The target is a metal dependent phosphohydrolase from Paracoccaceae, possibly a single domain of it.

Target sequence: MGVPFQTADGLIDLTALSPRDVSAWRVADALAKINRFSGRTPEPWSVAAHSVLVARLVDAPEQKAWALLHDAHEAILGDMTSPAVAFIAEHGLPYAGATVRECIDRAKARVDRVIGAAWAVAPRPRAAEIVQADRIALQAEMAIFFGASPVLEHPDDAERIERALAIIDELPVGQNWRVAREVWLGHARSFAREGLLRLPAEDHPRDCHGAARLTRKENDRWAL

Starting minibinder sequence: MDDGFSPAQQAMLRDLDAILDGARDNPPPRAATKEDRRRLREILRAMGSDPRFARFLRRRAAR

The two are predicted to dock like this:
Amino acid sequence: MGVPFQTADGLIDLTALSPRDVSAWRVADALAKINRFSGRTPEPWSVAAHSVLVARLVDAPEQKAWALLHDAHEAILGDMTSPAVAFIAEHGLPYAGATVRECIDRAKARVDRVIGAAWAVAPRPRAAEIVQADRIALQAEMAIFFGASPVLEHPDDAERIERALAIIDELPVGQNWRVAREVWLGHARSFAREGLLRLPAEDHPRDCHGAARLTRKENDRWAL
Amino acid sequence: MDDGFSPAQQAMLRDLDAILDGARDNPPPRAATKEDRRRLREILRAMGSDPRFARFLRRRAAR
Repeated sequence: MGVPFQTADGLIDLTALSPRDVSAWRVADALAKINRFSGRTPEPWSVAAHSVLVARLVDAPEQKAWALLHDAHEAILGDMTSPAVAFIAEHGLPYAGATVRECIDRAKARVDRVIGAAWAVAPRPRAAEIVQADRIALQAEMAIFFGASPVLEHPDDAERIERALAIIDELPVGQNWRVAREVWLGHARSFAREGLLRLPAEDHPRDCHGAARLTRKENDRWAL
Repeated sequence: MDDGFSPAQQAMLRDLDAILDGARDNPPPRAATKEDRRRLREILRAMGSDPRFARFLRRRAAR
């Protein structure tokens, strides 16, 4: 019937996500605890930290809000790396790889629509500036965490990677997940003051006690 | 290949190699230090517009 998803506030149904399931604190807290690269960096580097970096690399103000939120669906779906997706697609049935990728993309798009409604931001998954900022962020991250050589595809890539490194040096997000959460929330609040998004209620753990929850018997039905 | 880099540019490329190799090769691997990141920024500013630098990086990536 539904798809149960366990949270600290109880069991929610992913087929019936509501705006409160993607509220500001819930998204920030989850993204700060999810490390990129399947946690294989020498030091923690969260999706929250990455999202702040991408938003700072975007110049067009109207695109900064979605840049900050572009991976917010990972608070629901987790961070599935590109190599992991490729591996799963390769181990499916013959010809199933494109179907696997399409299913993943549709799930992301569905969660993005809920986020977009809750935050009053139209999703922009193919916006060129955000895609390029995400690519530049990846180049900087790969260089400093893994020693990968940057790939300079466009004339301004070196300049943009230099900016990414400067931003990483400015932000205290890489050392402490609680700091990364608060920095991400601070950017979201700043964008809300600028009218770039509507900030959903910032639920603290105390503020989410009234959420509807599945019973224990219902939980057992969905448990692995 | 050097592609005609000056001695000062060759020193920058050696620094870049040392920084990136240090992040990759140490057991256990470690992130580039704050000083390493500062040096990377200097190198990117100095050489980033040079097509020979882009070729150097592609060659390094193929290693």

Every structure and binding outcome here is predicted by a model, and none is measured in an experiment.

## Trial 1: Arg37Lys

The starting design is the first template. Its Arg37, in helix 2, packs against the target's Ile144 and forms a salt bridge with Asp169. Can lysine do the same job?

Result: The swap is predicted to diminish binding. Lysine still touches Ile144 but loses the salt bridge, probably because its shorter side chain reaches Asp169 less easily.

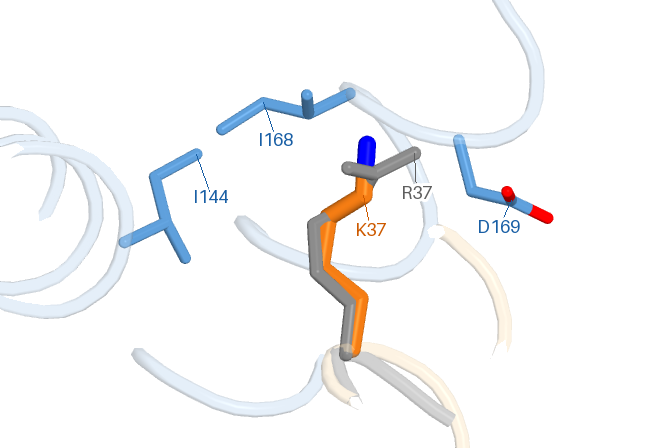
Arg37Lys near the target's Ile144, Ile168 and Asp169, with the old side chain gray, the new one orange and target residues blue. These views use one predicted model apiece and draw its polar contacts as dashes; a bond that most other predictions lack is treated as absent in the text.

## Trial 2: Glu42Gln

The binder's Glu42, also in helix 2, has no lasting contact with the target. Does its charge matter?

Result: Predicted binding is about the same, and the template stays. Glutamine makes no steady contact either, so the charge seems dispensable.

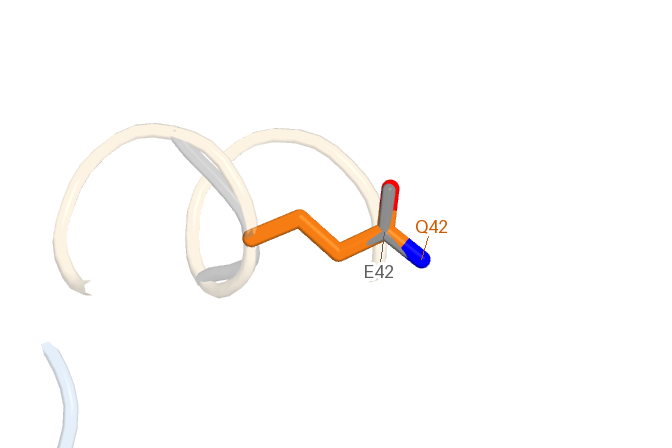
Glu42Gln, with no target residue near enough to draw.

## Trial 3: Arg41Asp

Arg41 in binder helix 2 lies against the target's Glu162, Leu165 and Ala166, forming a salt bridge with Glu162. What happens when its charge is reversed?

Result: The variant is expected to be a much weaker binder, and it cannot be placed reliably on the target. Aspartate is probably too short for the packing and repelled by Glu162.

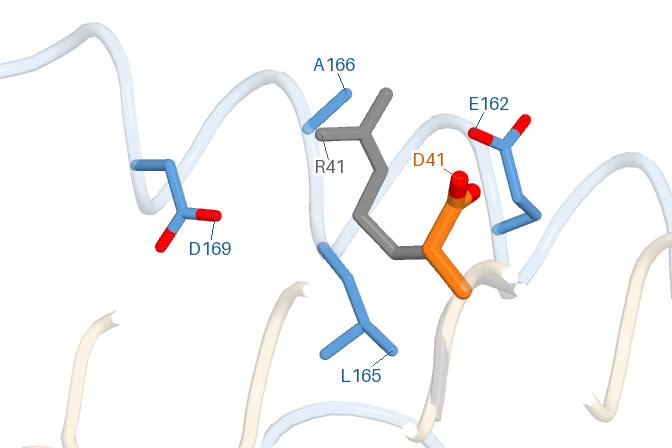
Arg41Asp laid onto the template's pose, beside the target's Glu162, Leu165, Ala166 and Asp169.

## Trial 4: Leu20Asn

From helix 1, the binder's Leu20 rests on the target's Ala143 and Gly147. How does a polar residue of similar size fare?

Result: Asparagine is predicted to destabilize the complex severely, leaving its arrangement uncertain. Burying an amide likely costs hydrogen bonds to water, a price leucine does not pay.

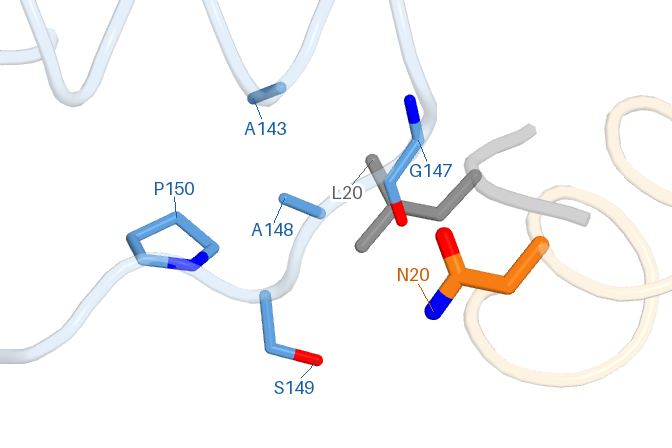
Leu20Asn laid onto the template's pose, near the target's Ala143, Gly147, Ala148, Ser149 and Pro150.

## Trial 5: Phe53Arg

Phe53 in binder helix 3 packs against the target's Leu152. Can arginine's long side chain stand in for the ring?

Result: The variant comes out far behind in the prediction, with no dependable binding pose. A charged group is probably a poor partner for hydrophobic Leu152.

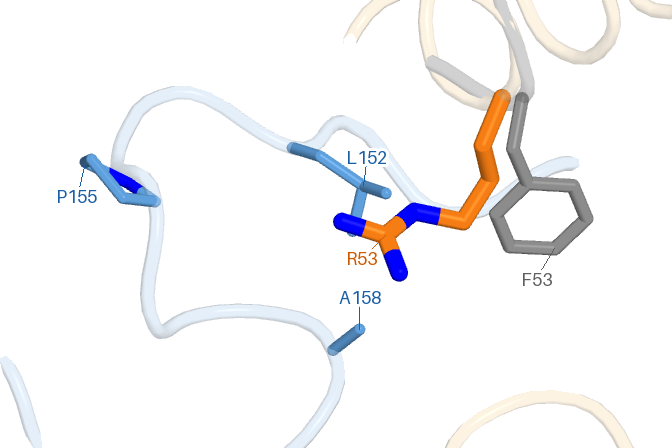
Phe53Arg near the target's Leu152, Pro155 and Ala158.

## Trial 6: Ala31Glu/Arg37Trp

The binder's loop residue Ala31 touches the target's Phe145, while Arg37 contacts Ile144 and Asp169. What do an acid at 31 and a large ring at 37 do together?

Result: The pair is predicted to diminish binding sharply, and no reliable pose emerges. Tryptophan cannot form the salt bridge, and glutamate may sit badly against Phe145, but their effects cannot be separated.

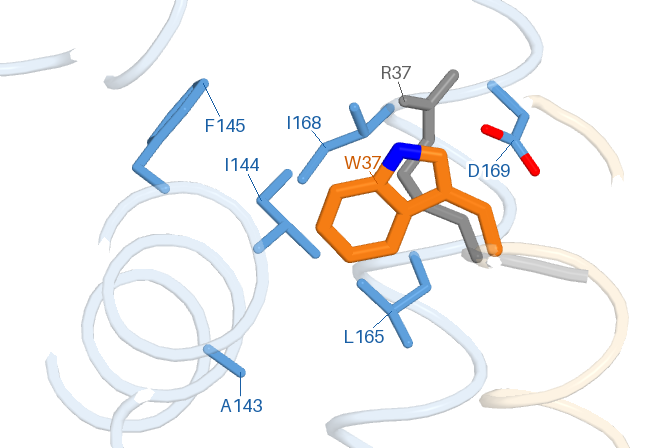
Arg37Trp from the double swap, laid onto the template's pose near the target's Ala143, Ile144, Phe145, Leu165, Ile168 and Asp169.

## Trial 7: Arg58Ile

Arg58 in binder helix 3 only grazes the target's Leu152. What does a hydrophobic side chain do here?

Result: A much weaker binder is expected, and its position on the target is unclear. So slight a contact does not explain the loss; perhaps branched isoleucine disturbs the binder's own helix.

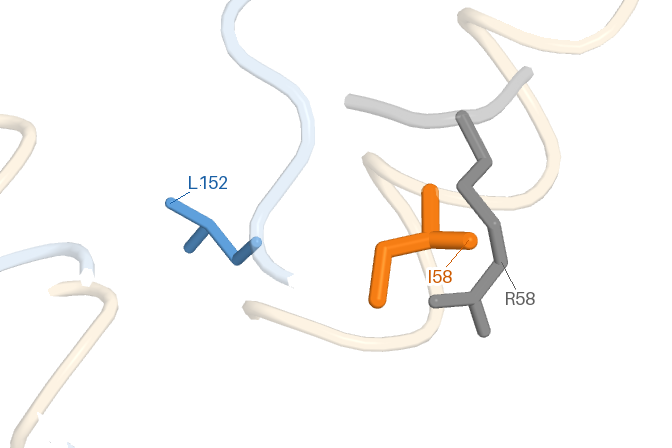
Arg58Ile laid onto the template's pose, near the target's Leu152.

## Trial 8: Ala23Val/Arg60Tyr

Ala23 in binder helix 1 brushes the target from Ala143 to Gly147. Arg60 in helix 3 packs against the target's Ser149 and hydrogen bonds to it and to the Gly147 backbone. How do valine and tyrosine compare?

Result: Together they are predicted to stabilize the complex greatly, and this becomes the template. Val23 packs against the target's Phe145, Phe146 and Gly147, plausibly filling space that alanine leaves open. Tyr60 stays against Ser149 without the hydrogen bonds. The binder's Leu20 also reaches Ser149, while Leu57 loses the target's Pro150. This trial alone cannot credit either swap.

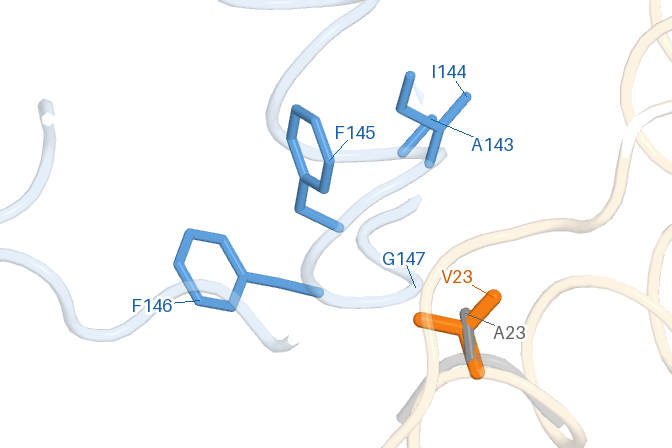
Ala23Val from the double swap, beside the target's Ala143, Ile144, Phe145, Phe146 and Gly147.

## Trial 9: Pro28Glu

Pro28 sits in a binder loop without steadily touching the target. Does replacing this rigid residue with an acid change anything?

Result: It comes out ahead in the prediction, and Glu28 joins the template. Glutamate makes no lasting contact itself, but the neighboring Pro29 now packs against the target's Pro42. The benefit may be indirect, from a loop that is freer to settle.

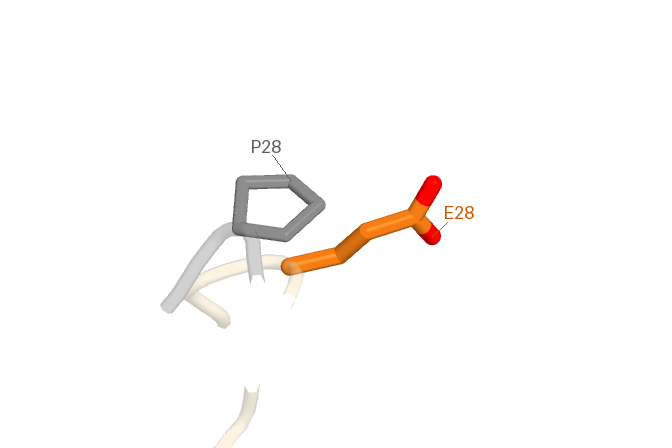
Pro28Glu, with no target residue within drawing range.

## Trial 10: Pro29Phe

The binder's loop residue Pro29 rests on the target's Pro42. What difference does an aromatic ring make?

Result: The prediction is roughly level, so proline stays. Phe29 touches the target's Thr41 and Pro42, and the binder's Ala31 also reaches Pro42. More contact here apparently adds little.

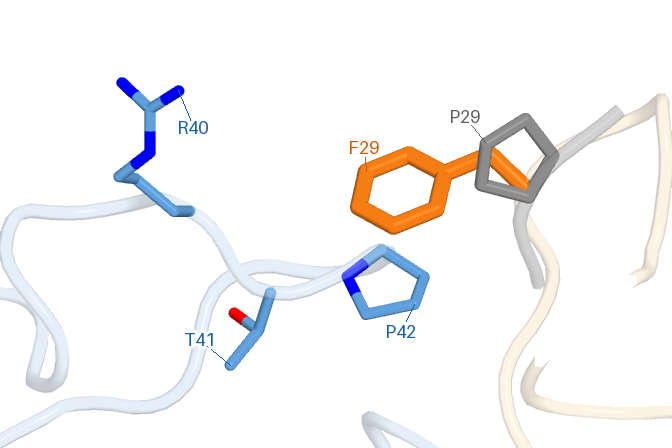
Pro29Phe beside the target's Arg40, Thr41 and Pro42.

## Trial 11: Phe53Asn

The binder's Phe53 still lies against the target's Leu152. Can a small, uncharged polar residue take its place?

Result: This swap is predicted to destabilize the complex greatly. Asn53 has no steady target contact, and a new contact between the binder's Leu20 and the target's Ala148 does not compensate. With arginine also faring badly, the position seems to need hydrophobic bulk.

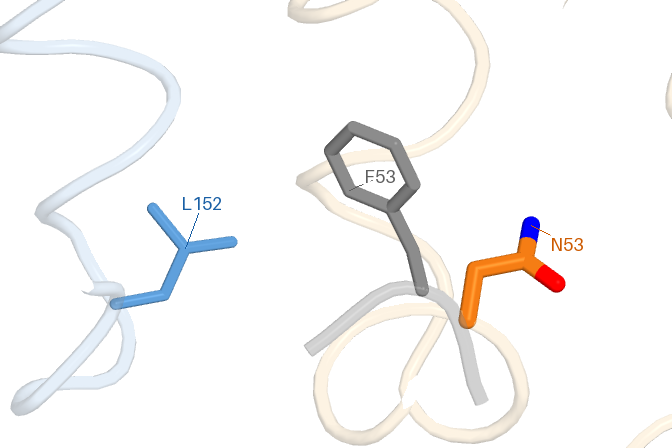
Phe53Asn near the target's Leu152.

## Trial 12: Leu40Phe

Leu40 in binder helix 2 makes only glancing contact with the target's Ile144 and Leu165. How does a larger hydrophobic residue fare?

Result: The variant is expected to bind about as well as the template, which keeps leucine. Phe40 packs against the target's Ala143, Pro150 and Leu165. There seems to be room for the ring, but the contacts do not show why it gains nothing.

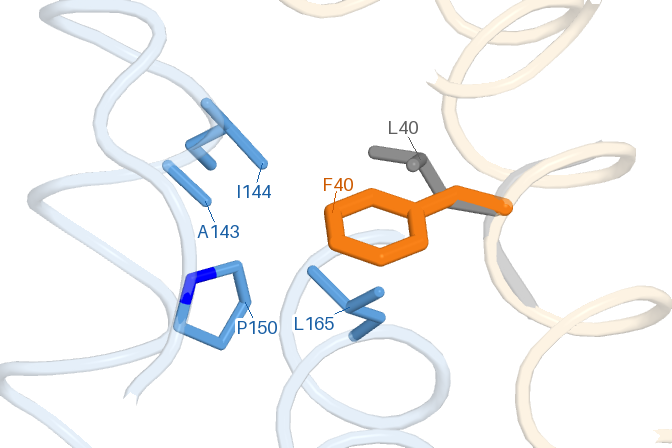
Leu40Phe among the target's Ala143, Ile144, Pro150 and Leu165.

## Trial 13: Tyr60Arg

Tyr60 in binder helix 3 leans on the target's Ser149. What happens when the original arginine returns, with Val23 and Glu28 in place?

Result: The reversal is predicted to boost binding and is carried forward. Arg60 packs against Ser149 without regaining its earlier hydrogen bonds, so its own contacts leave the gain unexplained. Since tyrosine proves unnecessary, Val23 is the likely source of the advance in trial 8.

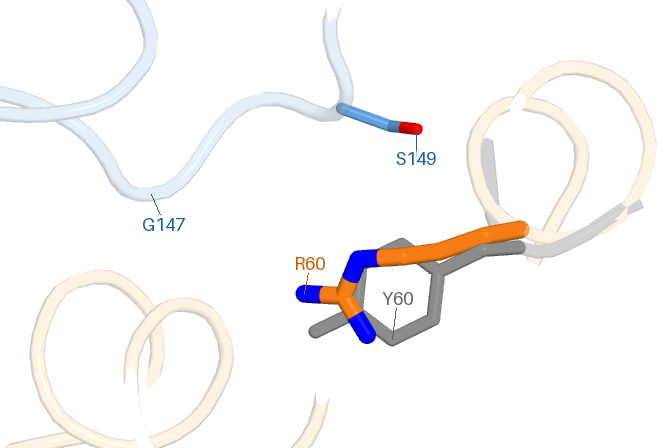
Tyr60Arg beside the target's Gly147 and Ser149.

## Trial 14: Arg41Lys

In this template, the binder's Arg41 packs against the target's Glu162, Leu165 and Ala166 and forms salt bridges with Glu162 and Asp169. Can lysine substitute?

Result: Predicted binding is essentially unchanged, and arginine stays. Lys41 keeps the packing and the bridge to Asp169, though the Glu162 bridge goes, as does the contact of the binder's Leu57 with the target's Pro150. Set against the aspartate variant, this suggests that a long, positive side chain is what matters.

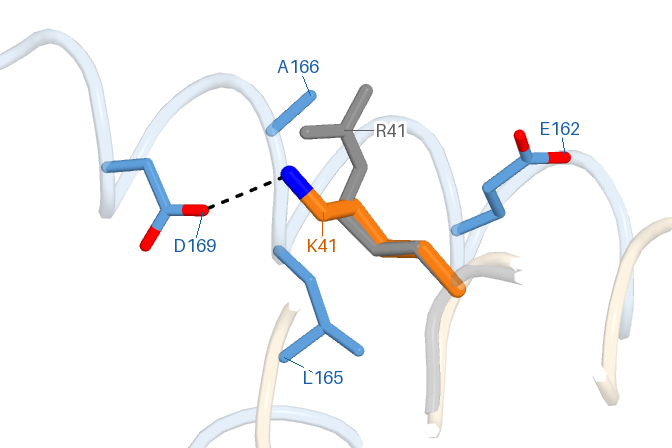
Arg41Lys beside the target's Glu162, Leu165, Ala166 and Asp169.

## Trial 15: Pro29Arg

The binder's Pro29 still packs against the target's Pro42. How does a flexible, charged residue behave in this loop?

Result: It comes out about even in the prediction and is not adopted. Arg29 only skims Pro42, while the binder's Arg37 adds packing against the target's Asp169. As phenylalanine is also neutral, this side chain probably matters little.

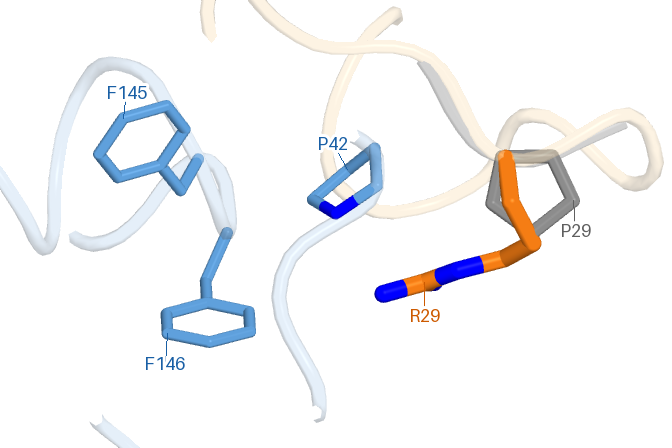
Pro29Arg near the target's Pro42, Phe145 and Phe146.

## What the target wants

The best design is the template from trial 13, which differs from the start by Ala23Val/Pro28Glu. It is expected to be a much stronger binder, and its interface is modelled with confidence.

Final sequence: MDDGFSPAQQAMLRDLDAILDGVRDNPEPRAATKEDRRRLREILRAMGSDPRFARFLRRRAAR

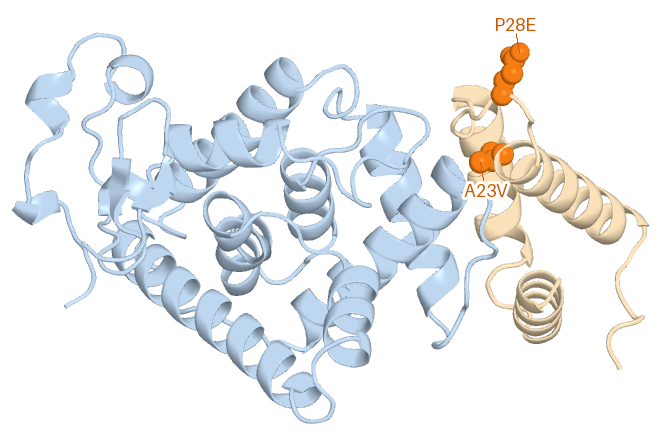
The final complex, with the target pale blue, the binder pale orange and side chains that differ from the start as orange spheres.

The predictions favor hydrophobic side chains against the target's nonpolar surfaces: binder Leu20 on Ala143 and Gly147, Val23 on Phe145, Phe146 and Gly147, and Phe53 on Leu152. Facing the target's acidic helix, they favor long, positive ones: arginine at binder position 37 for Asp169, and arginine or lysine at 41 for Glu162 and Asp169. They also prefer binder Glu28 to proline, Arg58 to isoleucine and Arg60 to tyrosine, for reasons less evident from the contacts.

Other modelled contacts are never tested on their own. The binder's Ala31 touches the target's Phe145, and Ala32 makes a backbone hydrogen bond with Ile144. Binder Leu44 packs against Ala158, Ile161 and Glu162, Arg45 pairs with Glu162, and Ala54 and Leu57 help cover Leu152.

Binder positions 29, 40 and 42 tolerate the swaps tried, without predicted gain. The predictions argue against polar or charged residues in the hydrophobic contacts at 20 and 53, an acid at 41, and swaps at 37 that give up the salt bridge.